# Designing a minibinder against citrate lyase holo-[acyl-carrier protein] synthase

The target, a citrate lyase holo-[acyl-carrier protein] synthase from Bacillota: MTGIEVILTDMLECREARAARQRQFLMETGCPLLSFSMNIPGPVKTNAALLRAFLSGREALRTALHEQGLPIRREAERHEKTGDELLYAVDAEPSALKALSVRIEEHHPLGRLFDIDVIDRSGRKLSRPTQRRCLICGGPAQDCAHSRRHSVAEMQERIEALLRDFLRD

The starting binder, 72 residues long: MREISDEEIEREYEQYLLNYGFDDDIDEDDIVEIVAGFLLKQGFEVNRERIRRVLKRFRRNLLRILRRRRQQ

Folding the sequences together gives this model.
């Protein structure tokens, strides 16, 4: 996995900034939020291929919102060494946003790399009705991470293969 | 079976967070069990109260570092 390596404090600062932006969007718009980031194992969180993967997810998200007539009231993107991410405030029911986000995560060819959170008007993250699936074995992803069932190198190799196949055009 | 050092416990947890990500829904007891599980898989003897103590210190140190970076 080629790119700039981050350290733990970089990621903690990124998470704090993301939470602060979410609170700001909620206060300013009163709309539920879509928070999209990439779920990438290892210290490299972005590179040219990962950015292209993120942009494909962004396009899928924008297309789905447009087709359902769900207006984006405010948006921001952040592209740093800590990863690629966006935040949308959307004039919609949070449950509709959650259904849309889960559908993209489950059906997009790169959807297992996507982490699309829905935050309701109270600032609470909506739970998935089904658990995210592991990139390698297809079981619950959280269980694989907690038990270290797959190595970082193994997960990175699988991700690189997915990116090569998808970006080949 | 050898005893792991406090620094090795900290390093294993730091690498876990960096490599496998943060889970906002995880509490301290779950974190201790995750680290204990990693050490057991590597053949170490585990002491959950020691792991808890080491991780609390590690978290305090991280928060101190973050405060310093924001002040710069």
């Amino acid at each position: 996995m080629t790119g700039i390596e981050v350290i733990l404090t970089d990621m903690l600062e990124c998470r704090e900034a993301r939470a602060a932006r979410q609170r700001q969007f909620l206060m300013e718009t009163g709309c539920p939020l879509l928070s999209f980031s990439m779920n990438i194992p290892g210290p490299v969180k972005t590179n040219a291929a990962l950015l292209r993967a993120f942009l494909s997810g962004r396009e899928a998200l924008r297309t789905a919102l447009h087709e359902q007539g769900l207006p984006i009231r405010r948006e921001a993107e952040r592209h740093e060494k800590t990863g690629d991410e966006l935040l949308y405030a959307v004039d919609a029911e949070p449950s509709a946003l959650k259904a849309l986000s889960v559908r993209i995560e489950e059906h997009h060819p790169l959807g297992r790399l996507f982490d699309i959170d829905v935050i309701d008007r109270s600032g609470r993250k909506l739970s998935r009705p089904t658990q995210r699936r592991c990139l390698i074995c297809g079981g619950p992803a959280q269980d694989c991470a907690h038990s270290r069932r797959h190595s970082v190198a193994e997960m990175q190799e699988r991700i690189e293969a997915l990116l090569r196949d998808f970006l080949r055009d | 079976m050898r005893e792991i050092s406090d620094e090795e416990i900290e390093r294993e947890y730091e690498q876990y967070l960096l490599n496998y990500g943060f889970d906002d829904d995880i509490d301290e007891d779950d974190i201790v069990e995750i680290v204990a599980g990693f050490l057991l898989k590597q053949g170490f003897e585990v002491n959950r109260e020691r792991i808890r103590r080491v991780l609390k210190r590690f978290r305090r140190n991280l928060l101190r570092i973050l405060r310093r970076r924001r002040q710069q």

The site has two main sides. One is a target helix presenting L8, M11, L12, E13, R15 and E16, and the other includes A145, H146, R148 and V152. Target loop residues G42, P43 and K45 also take part. The binder meets this surface with three helices and the loop after helix 1.

All structures and binding changes here are computed predictions, not experimental observations. Each step mutates the baseline, the best design so far.

## 1. E14D/L66V

Binder E14, in helix 1, rests against target L8. L66, in helix 3, touches target L12 and E13.

The calculation favors the pair, which becomes the baseline. D14 keeps its contact, V66 adds target T9, and binder D25 gains a salt bridge to K125. The shorter side chains may let the binder settle differently, though their contributions cannot be separated.

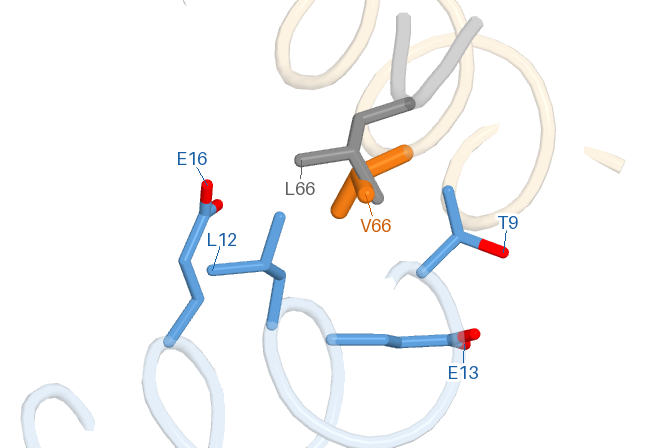
L66V beside target T9, L12, E13 and E16, with the old side chain gray, the new one orange and target residues blue. Here and below, any dashes link polar atoms that lie close in one sampled model; the text counts only contacts that most of the models share.

## 2. Y16W/N19G

In helix 1, Y16 lies against target A145 and H146. N19 touches target G42 and V152 and makes a backbone hydrogen bond to G42.

The predicted effect is negative, so the baseline stands. W16 hydrogen-bonds to the A145 backbone and meets R148. G19 keeps the backbone bond but loses the packing, and glycine's flexibility may also loosen the helix.

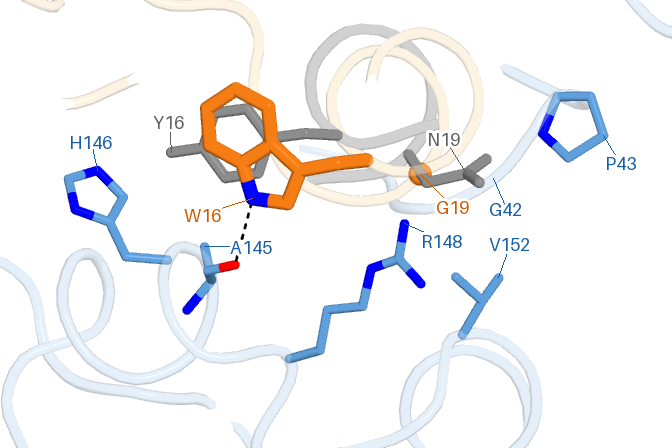
N19G and Y16W with target G42, P43, A145, H146, R148 and V152.

## 3. Y16W/D24E

Y16, beside target A145 and H146, again becomes tryptophan. Loop residue D24 only grazes target R15.

This combination is expected to enhance affinity and is carried forward. W16 behaves as in step 2, while the longer E24 reaches target Q142 and H146, hydrogen-bonding to the histidine. Since both steps share Y16W, the contrast suggests that N19G hurts, D24E helps, or both.

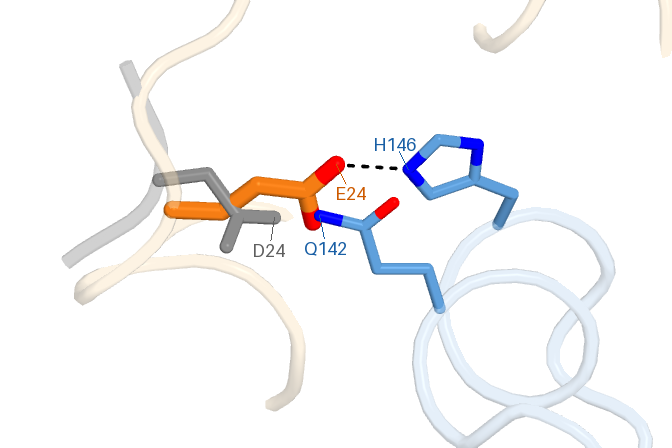
D24E with target Q142 and H146.

## 4. I34V/L62Q

I34, in helix 2, touches target H146, and L62, in helix 3, touches target L12.

The calculation strongly disfavors the pair, and it is dropped. Both replacements keep their partners, so the local contacts explain little. Glutamine may be too polar beside a leucine, or either mutation may disturb the binder's own packing.

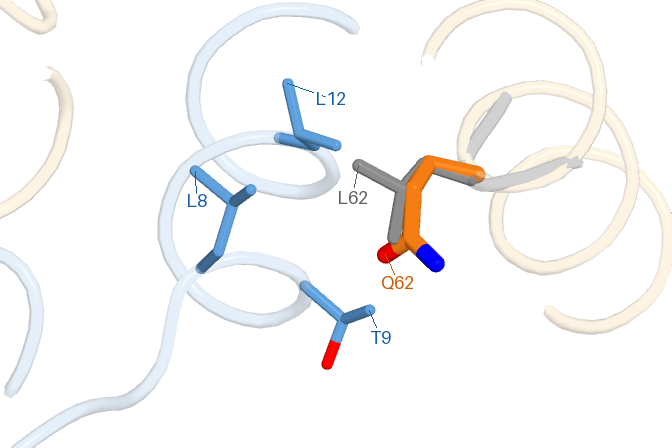
L62Q with target L8, T9 and L12.

## 5. D25N/F38L

Loop residue D25 forms a salt bridge with target K125. F38, in helix 2, spreads across target H146, S147 and R148.

A large drop in affinity is expected, leaving the baseline unchanged. Neutral N25 finds no lasting partner, and L38 retains only R148. Losing the charge pair is one plausible cost, and losing a flat ring against the arginine is another.

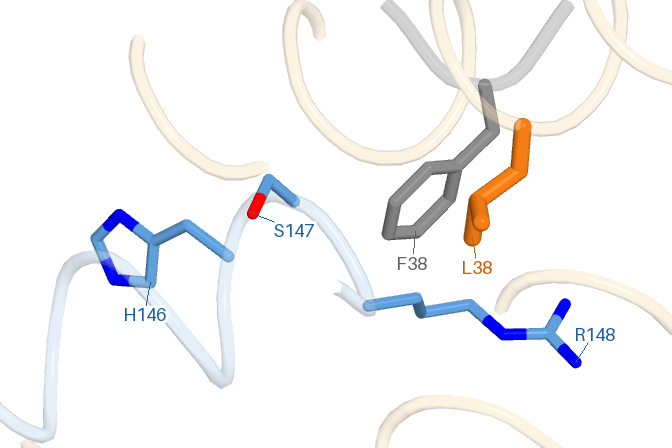
F38L with target H146, S147 and R148.

## 6. E12N/E24D

Binder E12, in helix 1, makes a salt bridge with target R148, while E24 engages target Q142 and H146.

The predicted effect is negative, and neither mutation is kept. N12 offers R148 only a neutral hydrogen bond. The shorter D24 leaves its partners for a salt bridge with target R15, which apparently does not make up for the losses.

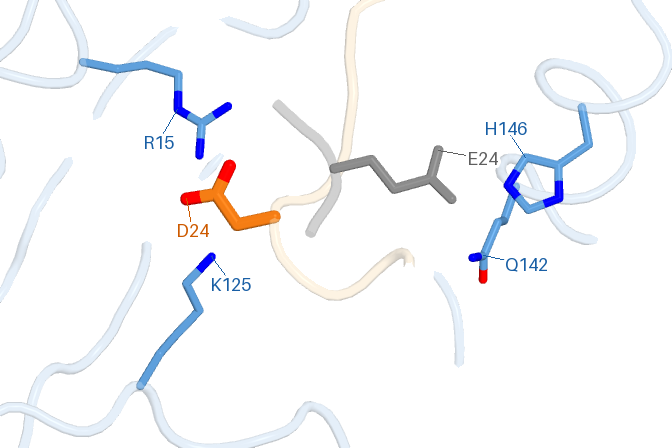
E24D with target R15, K125, Q142 and H146.

## 7. Y20F/F22G

Y20, in helix 1, nestles among target A145, R148, V152 and M155 and hydrogen-bonds to the backbone of H150 and V152. Loop residue F22 covers target L8, M11, L12 and R15.

These mutations are strongly disfavored by the calculation and discarded. F20 preserves the packing but, lacking a hydroxyl, loses the hydrogen bonds. G22 makes no persistent contact. The pair thus gives up both polar anchoring and hydrophobic burial, either of which could be costly.

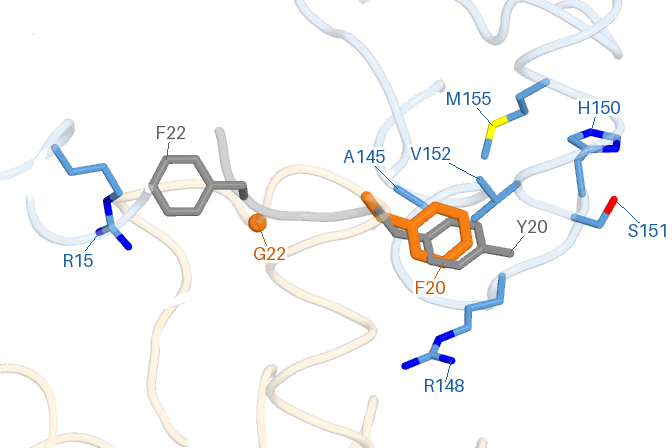
Y20F and F22G with target R15, A145, R148, H150, S151, V152 and M155.

## 8. D14F/F22W/D23H/F38H

Binder D14 touches target L8, and F22 covers L8, M11, L12 and R15. Loop residue D23 sits near the like-charged target D115, while F38 lies over H146, S147 and R148.

The predicted effect is strongly negative, so the baseline holds. H23 gains hydrogen bonds to target S37, M38 and D115, and F14 still touches L8. However, W22 leaves L8, H38 retains only R148, and binder N19 detaches from G42. The added bulk may displace the end of helix 1.

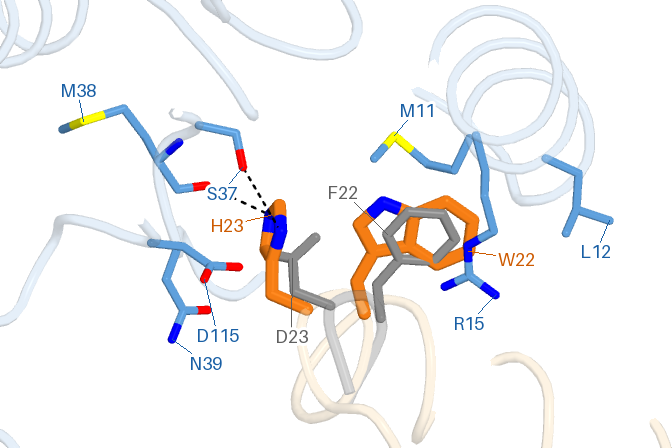
F22W and D23H with target M11, L12, R15, S37, M38, N39 and D115.

## 9. D23R/L62K

D23 lies close to the negative charge of target D115, and L62 rests on target L12.

The pair is expected to reduce affinity sharply and is set aside. Reversing the charge creates no salt bridge, as R23 merely brushes target N39. K62 still meets L12 but, echoing step 4, puts a polar group in a spot that probably prefers a hydrophobic one.

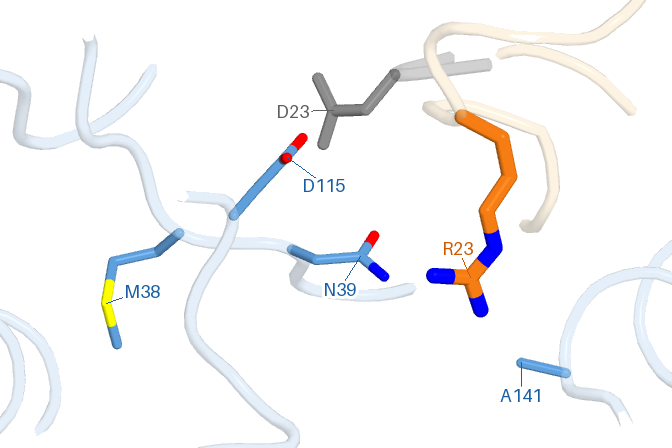
D23R with target M38, N39, D115 and A141.

## 10. D14S/F22V/D23S/L62N

Binder D14 touches target L8, F22 covers the patch around M11, D23 neighbors D115, and L62 meets L12.

The calculation disfavors this set by a wide margin, and it is not kept. S14 and V22 barely reach the target, S23 has no stable partner, and N62 stays beside L12. Lost hydrophobic coverage is a likely cause, though no single mutation can be blamed.

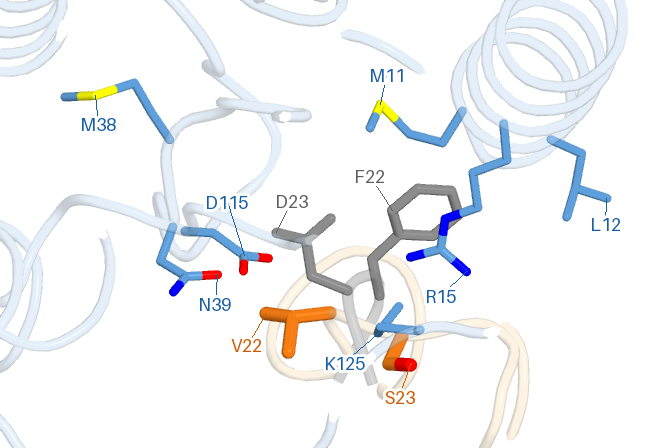
F22V and D23S with target M11, L12, R15, M38, N39, D115 and K125.

## 11. L18K/R70M

L18, in helix 1, touches target I7 and makes a backbone hydrogen bond to K45. R70, in helix 3, lies against target E16 and A17.

Affinity is expected to fall steeply, so the baseline remains. M70 keeps its neighbors and adds target E13. K18 keeps the backbone bond but loses I7, and bringing a positive charge near K45 may add to the cost.

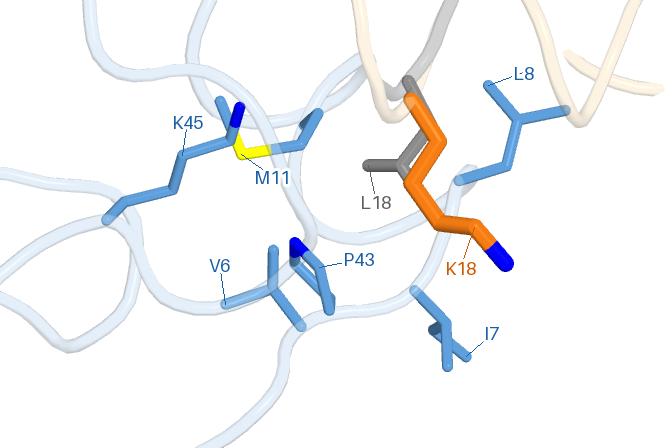
L18K with target V6, I7, L8, M11, P43 and K45.

## 12. W16V/R67L

W16 hydrogen-bonds to the backbone of target A145 and leans on R148. R67, in helix 3, forms a salt bridge with target E16.

The predicted effect is strongly negative, and the pair is dropped. The variant cannot be placed reliably on the target, so its contacts are unknown. Chemically, valine lacks tryptophan's broad ring and hydrogen-bond donor, and leucine cannot form a salt bridge.

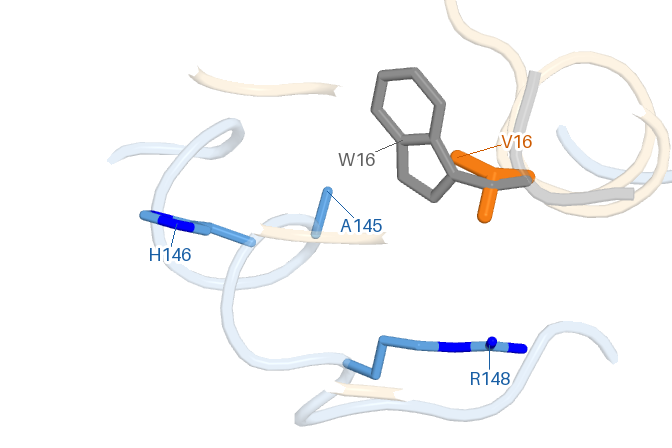
W16V with target A145, H146 and R148.

## 13. E24S/F38G/L62P/R69K

E24 engages target Q142 and H146, F38 spans H146 to R148, and L62 touches L12. R69, in helix 3, hydrogen-bonds to target T9 and contacts E13.

The set is heavily disfavored by the calculation and discarded. Here too, the modelled binding position is too uncertain to interpret. Glycine in helix 2 and proline in helix 3 could undermine the fold itself, so little is learned about the milder R69K.

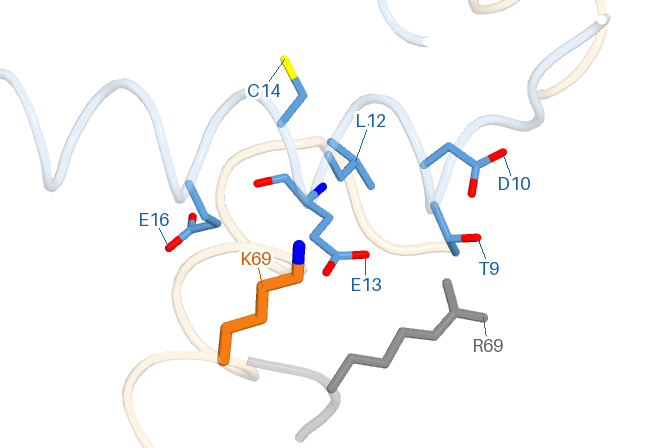
R69K, with the variant laid onto the baseline's pose, near target T9, D10, L12, E13, C14 and E16.

## 14. E12D/L17M/F38Y/R70L

Binder E12 pairs with target R148, and L17, also in helix 1, touches L8. F38 spans target H146 to R148, while R70 lies against E16 and A17.

The predicted effect is positive, making this the new baseline. D12 preserves the salt bridge, M17 stays on L8, and L70 touches E16. Y38 retains only R148, so narrower contact there is not in itself a sufficient explanation for step 5. Binder I34 gains a backbone hydrogen bond to R148, suggesting a better fit around that arginine, though credit belongs to the group.

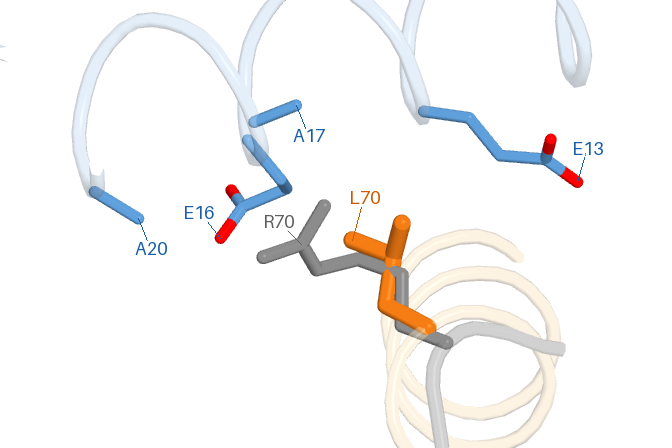
R70L with target E13, E16, A17 and A20.

## 15. F22Y/I34L/R67Y/L70I

F22 covers target M11, L12 and R15. I34 touches target H146 and bonds through its backbone to R148. R67 forms a salt bridge with target E16, which L70 also touches.

The predicted effect is roughly neutral, and the baseline is retained. Y22 moves to target N39, I40 and P41, L34 keeps only the backbone bond, and Y67 and I70 lie against E16. Binder R69 gains a salt bridge to target D10. New contacts may offset the lost ones.

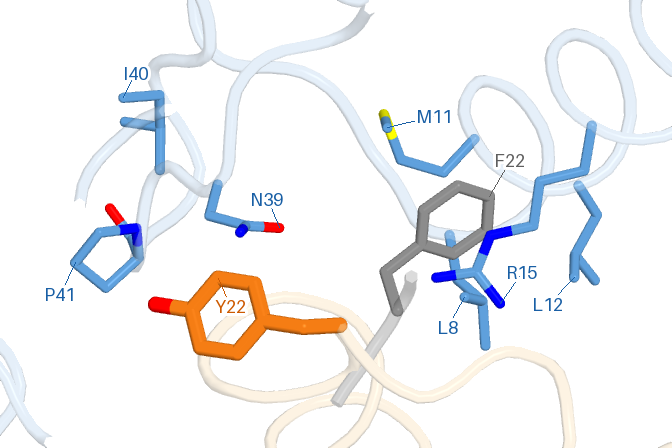
F22Y with target L8, M11, L12, R15, N39, I40 and P41.

## 16. L18Y/F22L

L18 now fits against target V6, I7 and P43, while F22 covers M11, L12 and R15.

The calculation strongly disfavors the pair, which is not adopted. Y18 shifts to target L8, G42 and P43, binder N19 loses G42, and L22 reaches only M11. The tyrosine may crowd the target loop, while leucine seems to cover too little surface.

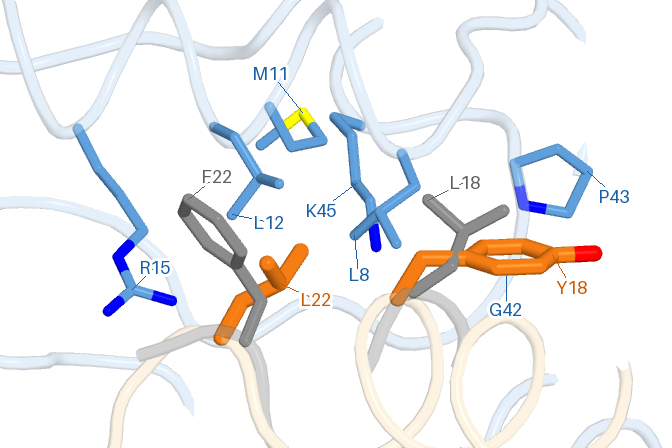
L18Y and F22L with target L8, M11, L12, R15, G42, P43 and K45.

## 17. L18Q/Y20F/D23Y/E24H

L18 touches target V6, I7 and P43, and Y20 hydrogen-bonds to the H150 backbone. D23 now forms a salt bridge with target R18, and E24 bonds to Q142 and H146.

These mutations are expected to reduce affinity and are not kept. Q18 hydrogen-bonds to the backbone of target V6, and Y23 to I40 and K45. Yet F20 retains only A145 and M155, and H24 moves to A141 and A145. The new bonds apparently fail to repay the lost anchoring.

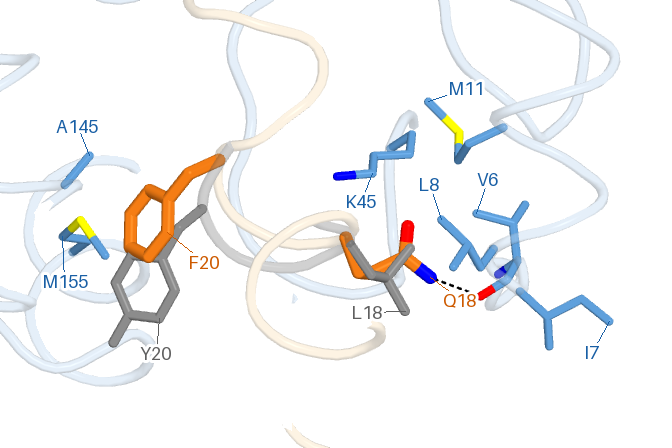
L18Q and Y20F with target V6, I7, L8, M11, K45, A145 and M155.

## The final design and what the target wants

The best design comes from step 14 and carries E12D/E14D/Y16W/L17M/D24E/F38Y/L66V/R70L. The calculation favors it far above the start and models its interface confidently.

Its sequence: MREISDEEIERDYDQWMLNYGFDEDIDEDDIVEIVAGYLLKQGFEVNRERIRRVLKRFRRNLLRIVRRRLQQ

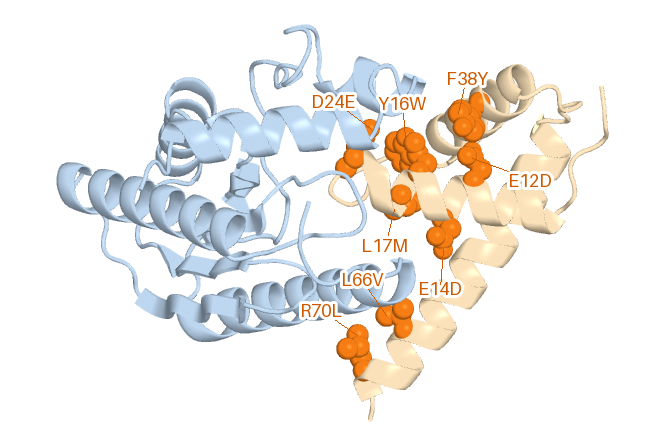
The whole final complex, with the target pale blue, the binder pale orange and side chains that differ from the start as orange spheres.

Because mutations always came in groups, preferences at single positions are inferences. Around target A145 and R148, the predictions favor an acid at binder position 12, tryptophan at 16, tyrosine with its hydroxyl at 20, and phenylalanine or tyrosine at 38. They also favor glutamate at 24, long enough to reach target Q142 and H146, and aspartate at 25 to pair with K125.

Along the target's first helix, they favor hydrophobic binder residues: leucine or methionine at 17, phenylalanine at 22 (tyrosine appears tolerable), leucine at 62 and valine at 66. Binder L18 and N19 suit the target loop around G42 and P43.

The predictions argue against polar residues at 18 or 62, small ones at 16 or 22, and glycine or proline in the contacting helices. They also give little reason to trade established packing for extra hydrogen bonds around position 23.